The target is a type II toxin-antitoxin system YafQ family toxin from Candidatus Peregrinibacteria.

Target sequence: MPAYTLILTKRFRKDIRKLQRSHYYDLRTLQEAIDTLAQGRQLSVQYRDHPLRGNLVGRRECHLAPDWLLVYRKCERTLVLILLRTGSHADVFSE

Starting minibinder sequence: EPPSPSLVLLLLQYKAIKTVDPELAAEFEALMKNPKARAIFEAYLASDDDDDDTFPASDSPEARALKRIQRRYLRKVAKKA

Predicted complex (target, then binder):
Amino acid sequence: MPAYTLILTKRFRKDIRKLQRSHYYDLRTLQEAIDTLAQGRQLSVQYRDHPLRGNLVGRRECHLAPDWLLVYRKCERTLVLILLRTGSHADVFSE
Amino acid sequence: EPPSPSLVLLLLQYKAIKTVDPELAAEFEALMKNPKARAIFEAYLASDDDDDDTFPASDSPEARALKRIQRRYLRKVAKKA
Repeated sequence: MPAYTLILTKRFRKDIRKLQRSHYYDLRTLQEAIDTLAQGRQLSVQYRDHPLRGNLVGRRECHLAPDWLLVYRKCERTLVLILLRTGSHADVFSE
Repeated sequence: EPPSPSLVLLLLQYKAIKTVDPELAAEFEALMKNPKARAIFEAYLASDDDDDDTFPASDSPEARALKRIQRRYLRKVAKKA
């Protein structure tokens, strides 16, 4: 049923745990976005899903809420969806 | 009410395993019904340990089963990547 192989990075798992410290983050929104992507479907326009410039395999970012990002990599050749980061802009890009 | 981070991660891990090996996903699902195995997995999710993708130190059958499942999953993921 899912079109993509789903991979969770260690950093993504840590990001998820950090989100629980705030009532702002409704994790059902995150689950819905991931399910849509894993099925090979397009996110609705409100997510403002767009590519980021990265390494050899492009990264993408979408907006789960005004200051809540999901950063992922989607390799169409191998049908792999890699979840990289989630959280506020400051947390995701503070490095 | 939003689901807990542990439940979300459990479900995402199950889905991730299922995308590469449905039989391994069934093993994981069955193992998560064991309270000892579930507690070990939840401790792994809560760990601040710097050692990547490593379950907490334990010589229990439940910890060994989780380690085997994780190694088989990662092997299949690397093959697809």

Every structure and binding outcome here is a computed prediction, and none has been measured.

## Trial 1: Positions 3, 19 and 46

Are the binder mutations P3L, T19S and A46E likely to hurt the interaction? No, they should help, and this variant becomes the template, the best design so far, on which the next trial builds.

Where proline meets only the target's R28, leucine also reaches L27 and Q31. Binder S19 loses contact with target P2 but keeps the hydrogen bond to the L6 backbone, and binder E46 settles against the oppositely charged target R17. Any of the three could contribute.

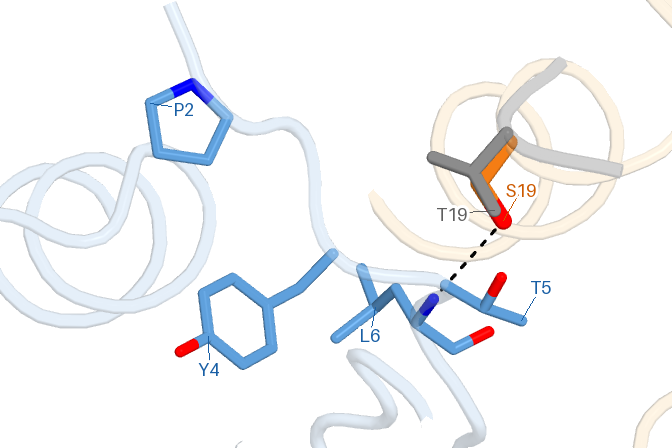
T19S near target P2, T5 and L6, with the old side chain gray, the new one orange and target residues blue. These views use one predicted model apiece and draw its polar contacts as dashes; the text follows the consensus of the predictions, so the two can differ.

## Trial 2: Positions 3, 8 and 48

Do L3W, V8E and D48M push affinity up or down? Down, by prediction, so the template stays.

Binder positions 3 and 8 both lose contact with target Q31, and V8E places a charge beside the target's hydrophobic L27. Methionine also gives up the salt bridge between binder D48 and target R17. Poorer packing and the lost charge pair may share the blame.

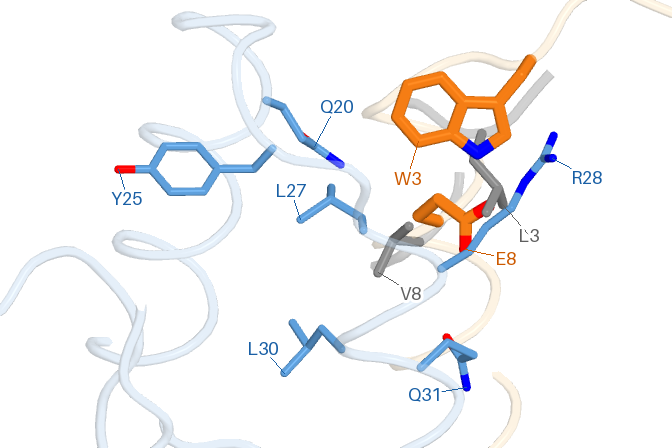
V8E and L3W beside target L27, R28 and Q31.

## Trial 3: Positions 44 and 76

Does the variant with Y44W and K76L gain or lose affinity against the template? It is predicted to gain, and both mutations carry forward.

Tyrosine's hydrogen bond to target R13 gives way to tryptophan resting against that residue, and a broad aromatic ring suits arginine's flat, charged end. Binder position 76 has no lasting target contact before or after, though an indirect contribution remains possible.

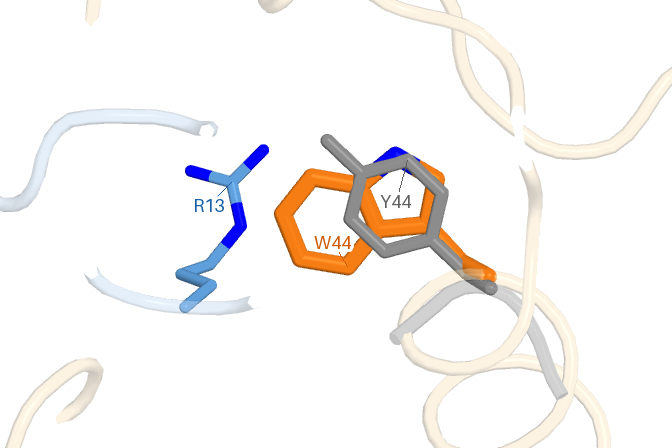
Y44W next to target R13.

## Trial 4: Positions 9 and 80

With L9S and K80R, does binding match, exceed or fall short of the template's? It falls far short in the model, and neither mutation is kept.

Binder L9 lies against target R13 and I16. Serine trades that packing for a hydrogen bond to target Q20, and the binder shifts, with its L3 and P5 leaving target L27. Binder R80 still hydrogen-bonds to target T5, so the missing leucine looks the likelier cause.

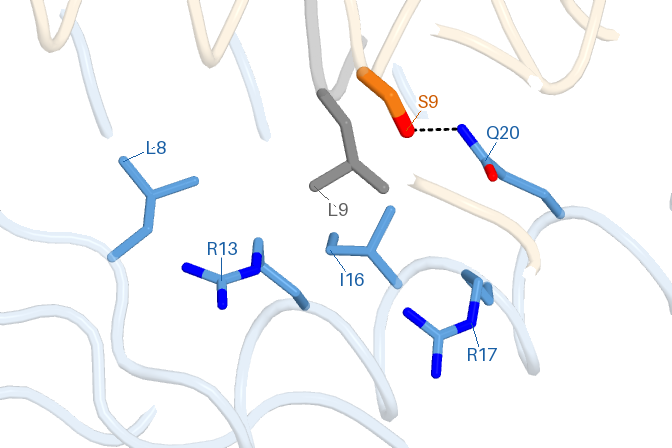
L9S among target R13, I16, R17 and Q20.

## Trial 5: Positions 5 and 46

Would P5T and E46D weaken the interaction? No, they are expected to strengthen it, and both join the template.

Threonine keeps proline's contacts with target I16 and Q20, loses L27, and adds hydrogen bonds to R17 and Q20. A small side chain with both a methyl and a hydroxyl plausibly suits this mixed surface. The shorter binder D46 preserves the salt bridge to target R17, and its share of the gain is unknown.

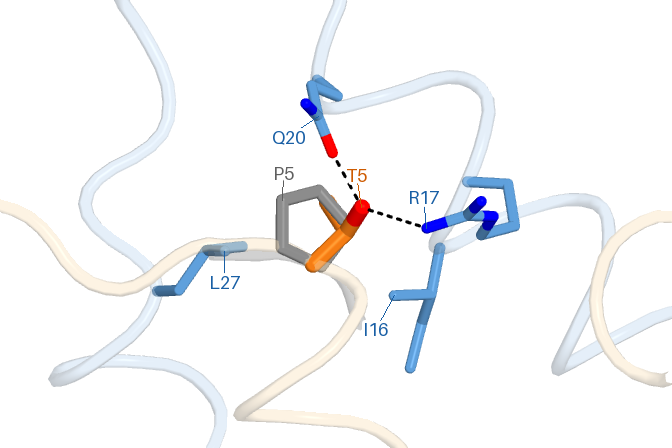
P5T with target I16, R17, Q20 and L27.

## Trial 6: Positions 3, 45 and 80

Which way do L3Y, L45E and K80R move affinity? Sharply down, the prediction says, leaving the template unchanged.

Tyrosine loses leucine's contact with target Q31. Binder E45 gains a salt bridge to target R13, and binder R80 hydrogen-bonds to target T5 where lysine leaned on it. Elsewhere, however, binder S6, V8 and D48 lose their links to target R17, Q31 and K14, respectively. These scattered losses seem to outweigh the new bonds.

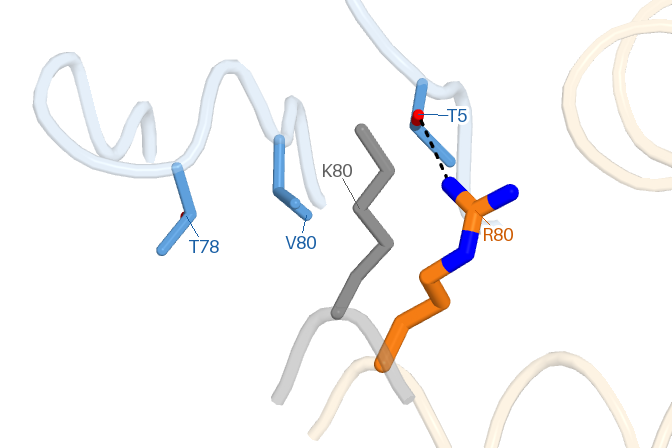
K80R near target T5, T78 and V80.

## Trial 7: Positions 4 and 11

Is affinity gained or lost with S4G and L11A? The model has it lost, so both are dropped.

Serine only grazes target L27, while glycine makes a backbone hydrogen bond to target Q20. Position 11 stays at the fringe of target Q31. Other polar contacts reshuffle, and binder T5 leaves target I16. Glycine's flexibility may loosen the start of the first helix, but the contacts offer no clear explanation.

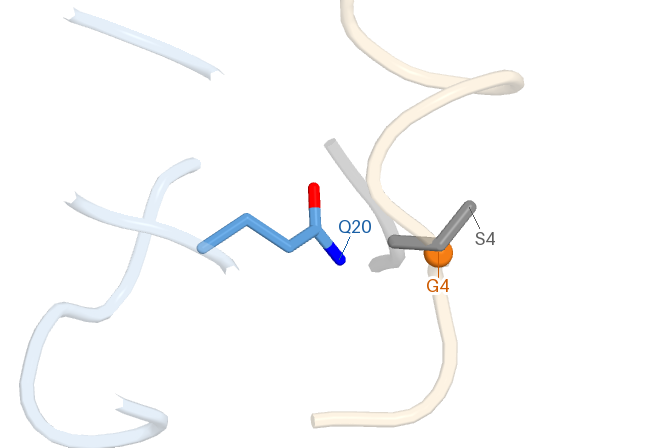
S4G beside target Q20.

## Trial 8: Positions 9, 20 and 51

Does a variant carrying L9W, V20N and D51E equal, beat or trail the template? Its predicted binding trails badly, and it is set aside.

Tryptophan keeps leucine's target partners and adds Q20, but the binder shifts and its T5 and S6 lose hydrogen bonds. Asparagine swaps valine's contact with target T5 for a hydrogen bond to the L6 backbone, while binder E51 finds no steady partner. Together with L9S, this suggests that position 9 needs a hydrophobic side chain of about leucine's size.

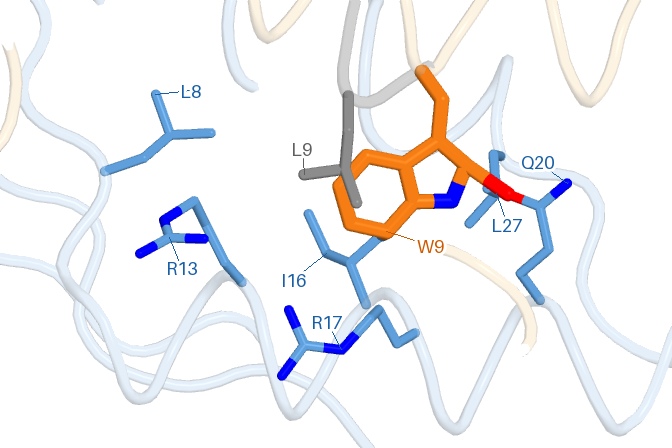
L9W amid target R13, I16, R17 and Q20.

## Trial 9: Positions 8, 19 and 47

Are V8L, S19L and S47Y likely to harm binding? Yes, severely, according to the prediction, and the template stands.

Binder L8 adds target I16 to valine's contacts with L27 and Q31. Leucine at 19 loses serine's hydrogen bond to the target L6 backbone, and tyrosine at 47 loses a faint touch on target K10 and K14. The missing hydrogen bond is a reasonable suspect, though three simultaneous mutations leave room for doubt.

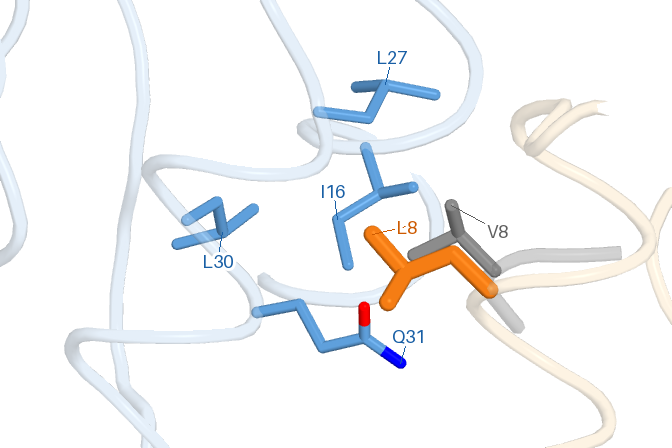
V8L facing target I16, L27, L30 and Q31.

## Trial 10: Positions 12, 44 and 48

Do L12F, W44D and D48S raise or lower affinity? They lower computed affinity steeply, and none is retained.

Binder L12 contacts target L8 and I34, and phenylalanine adds I16, L30 and Q31. Aspartate at 44 replaces the ring against target R13 with bonds to K10, and D48S removes a salt bridge to target K14. Those losses may matter, and phenylalanine's extra contacts could reflect crowding.

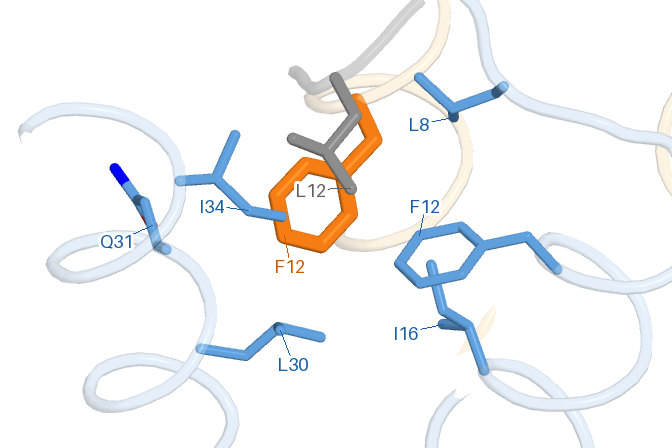
L12F surrounded by target L8, I16, L30, Q31 and I34.

## Trial 11: Positions 1, 8 and 81

Does the binder gain or lose affinity with E1S, V8L and A81Q? It gains in the prediction, and all three enter the template.

Binder L8 again reaches target I16 as well as L27 and Q31, and binder T5 picks up target L27. The new terminal residues hardly engage the target, so fuller hydrophobic packing is the likeliest explanation, although it is not isolated. This also points to S19L or S47Y as the trouble in trial 9.

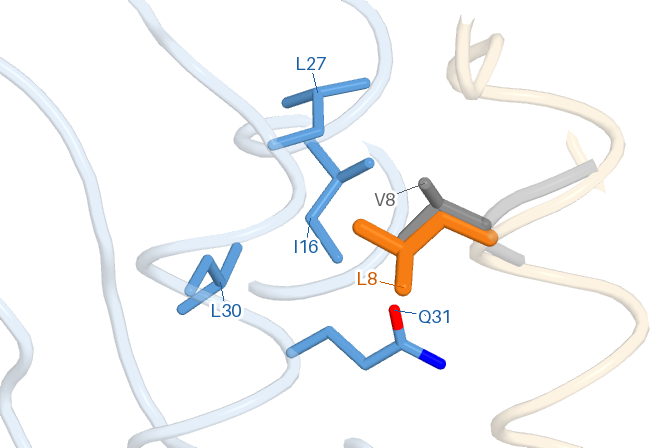
V8L alongside target I16, L27, L30 and Q31.

## Trial 12: Position 8

Does L8H alone preserve, improve on or fall below the template's binding? It is predicted to fall far below, so leucine stays.

Histidine holds on to target L27 but loses I16 and Q31, and binder L3 comes away from target L27, R28 and Q31. Here a single mutation is responsible. A flat, polar ring apparently cannot fill this hydrophobic patch as leucine does.

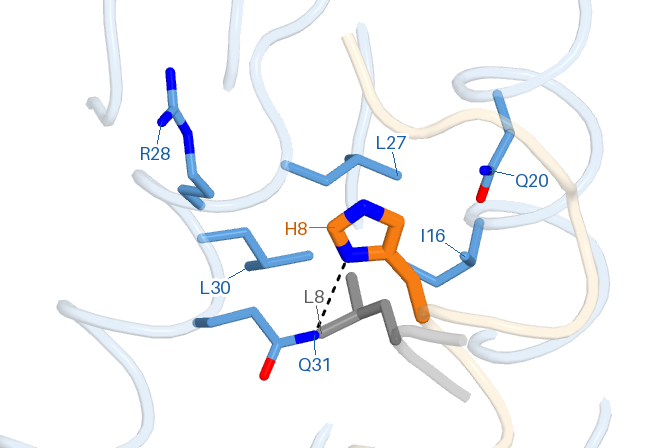
L8H near target I16, L27, R28 and Q31.

## Trial 13: Positions 5, 8 and 52

Should we expect T5Y, L8R and D52Q to damage the interaction? Yes, the modelled loss is large, and the template holds.

Tyrosine finds the target Y25 backbone but abandons I16 and R17. Arginine also leaves target I16 and, despite a hydrogen bond to Q31, brings its positive charge close to target R28. D52Q removes a salt bridge to target R13. Uncovering I16 and worsening the charge match probably both count.

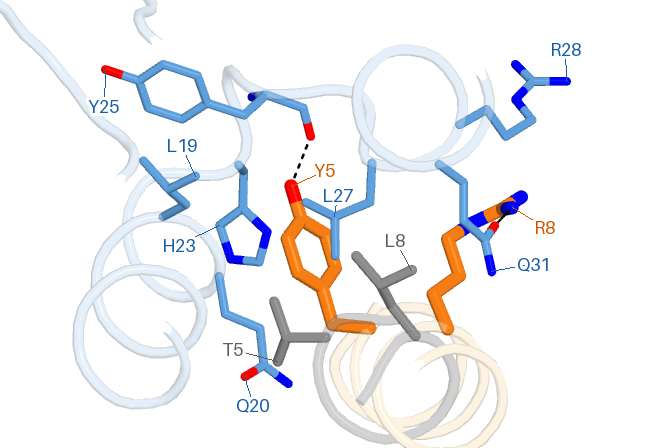
T5Y and L8R with target Q20, Y25, L27, R28 and Q31.

## Trial 14: Positions 12, 19 and 80

Does affinity rise or fall with L12F, S19E and K80S? Predicted affinity falls a long way, and the variant is discarded.

The binder can no longer be placed reliably, so its new contacts are unknown. In the template, its L12 sits against target L8 and I34, its S19 bonds to the target L6 backbone, and its K80 is peripheral. Both variants containing L12F fare badly, but neither tests it alone.

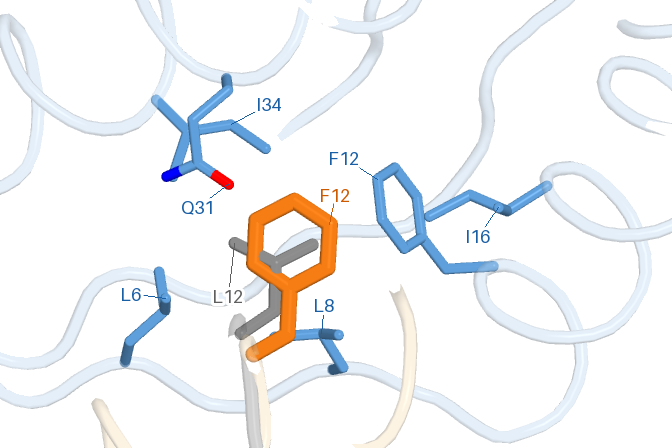
L12F near target L6, L8, I16 and I34.

## Trial 15: Position 53

Does D53A add affinity or cost it? It adds predicted affinity and becomes part of the template.

Neither aspartate nor alanine makes a lasting target contact, so the contacts do not explain this result. One possibility is that removing a charge eases repulsion within the binder's aspartate-rich loop.

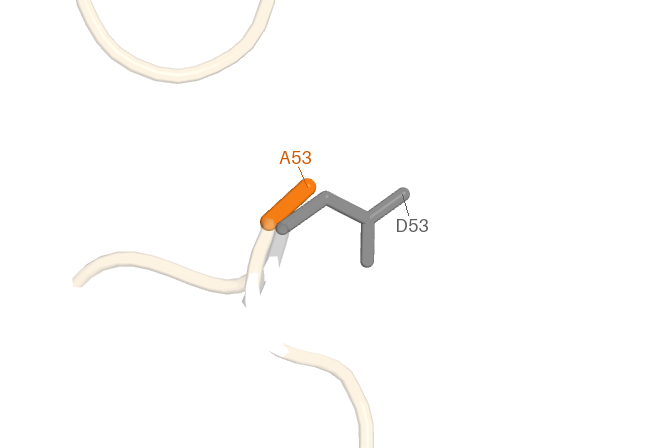
D53A, with no target residue close enough to be drawn.

## Trial 16: Positions 16, 73 and 80

With A16Y, Y73V and K80N, does the binder match, surpass or lag the template? It lags far behind in computed binding, and none of them is kept.

No dependable binding arrangement emerges. In the template, binder A16 nestles against target L6, binder Y73 hydrogen-bonds to that residue's backbone, and binder K80 only skims the surface. Tyrosine may be too large for position 16, and valine has no hydroxyl to offer at 73.

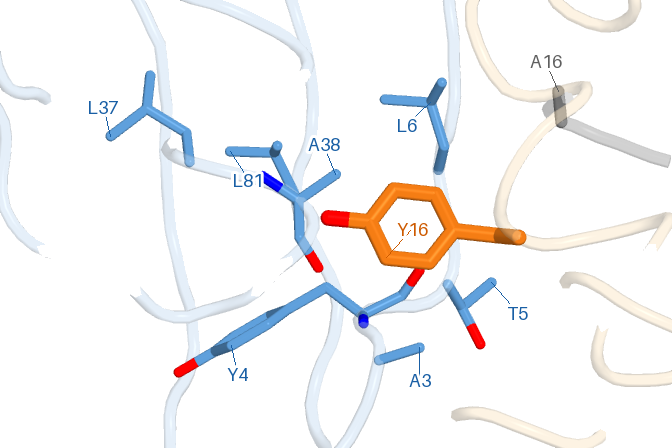
A16Y, with the variant laid onto the template's pose, near target Y4, T5, L6 and L37.

## Trial 17: Positions 45, 52 and 73

Are L45T, D52R and Y73F likely to impair the interaction? Yes, greatly, in the model, so the template is unchanged.

Leucine only brushes target R13, while threonine makes a backbone hydrogen bond to target R17. However, D52R reverses a charge and loses the salt bridge to target R13, and Y73F loses the hydrogen bond to the target L6 backbone. Either loss could explain the drop.

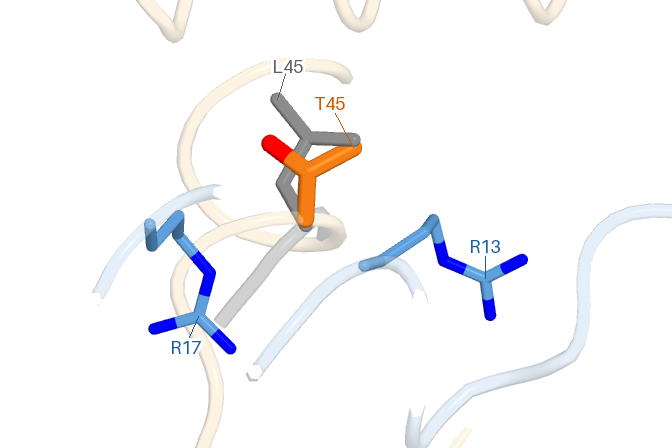
L45T beside target R13 and R17.

## What this target wants

The best design comes from trial 15 and is predicted to bind far better than the start, with a confidently modelled interface. It carries E1S, P3L, P5T, V8L, T19S, Y44W, A46D, D53A, K76L and A81Q.

Final sequence: SPLSTSLLLLLLQYKAIKSVDPELAAEFEALMKNPKARAIFEAWLDSDDDDDATFPASDSPEARALKRIQRRYLRLVAKKQ

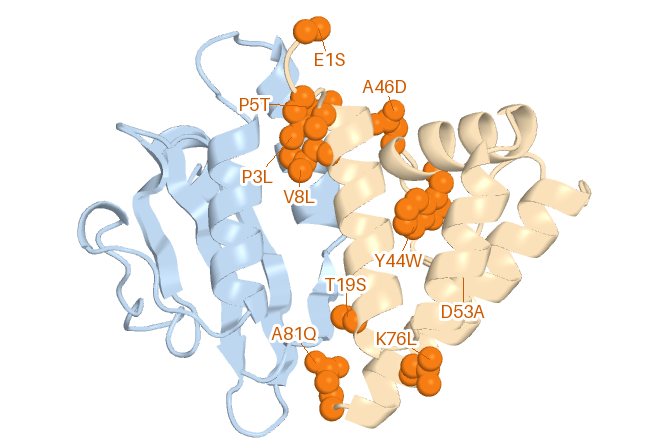
The final complex, with the target pale blue, the binder pale orange and side chains that differ from the start as orange spheres.

The predictions favor a row of medium-sized hydrophobic side chains in and just before the binder's first helix. Leucines at 3, 8, 9 and 12 cover the surface around target L8, I16, L27, Q31 and I34, while threonine at binder position 5 combines packing with a hydrogen bond to target Q20. The evidence is cleanest at position 8, since most other mutations come in groups.

Along the target's strand, the predictions favor a small residue at binder position 16 and hydroxyl-bearing side chains at 19 and 73, which bond to the target L6 backbone. For the target's basic patch, they favor binder W44 against R13, with aspartates at 46, 48 and 52 pairing with target R17, K14 and R13, respectively. The unpaired aspartate at 53 is better as alanine.

The changes to avoid, by these predictions, are polar or charged residues at binder positions 8 and 9, bulky aromatics at 3, 5, 9, 12 and 16, and mutations that give up the bonds to the target L6 backbone or the acidic loop's salt bridges at 48 and 52.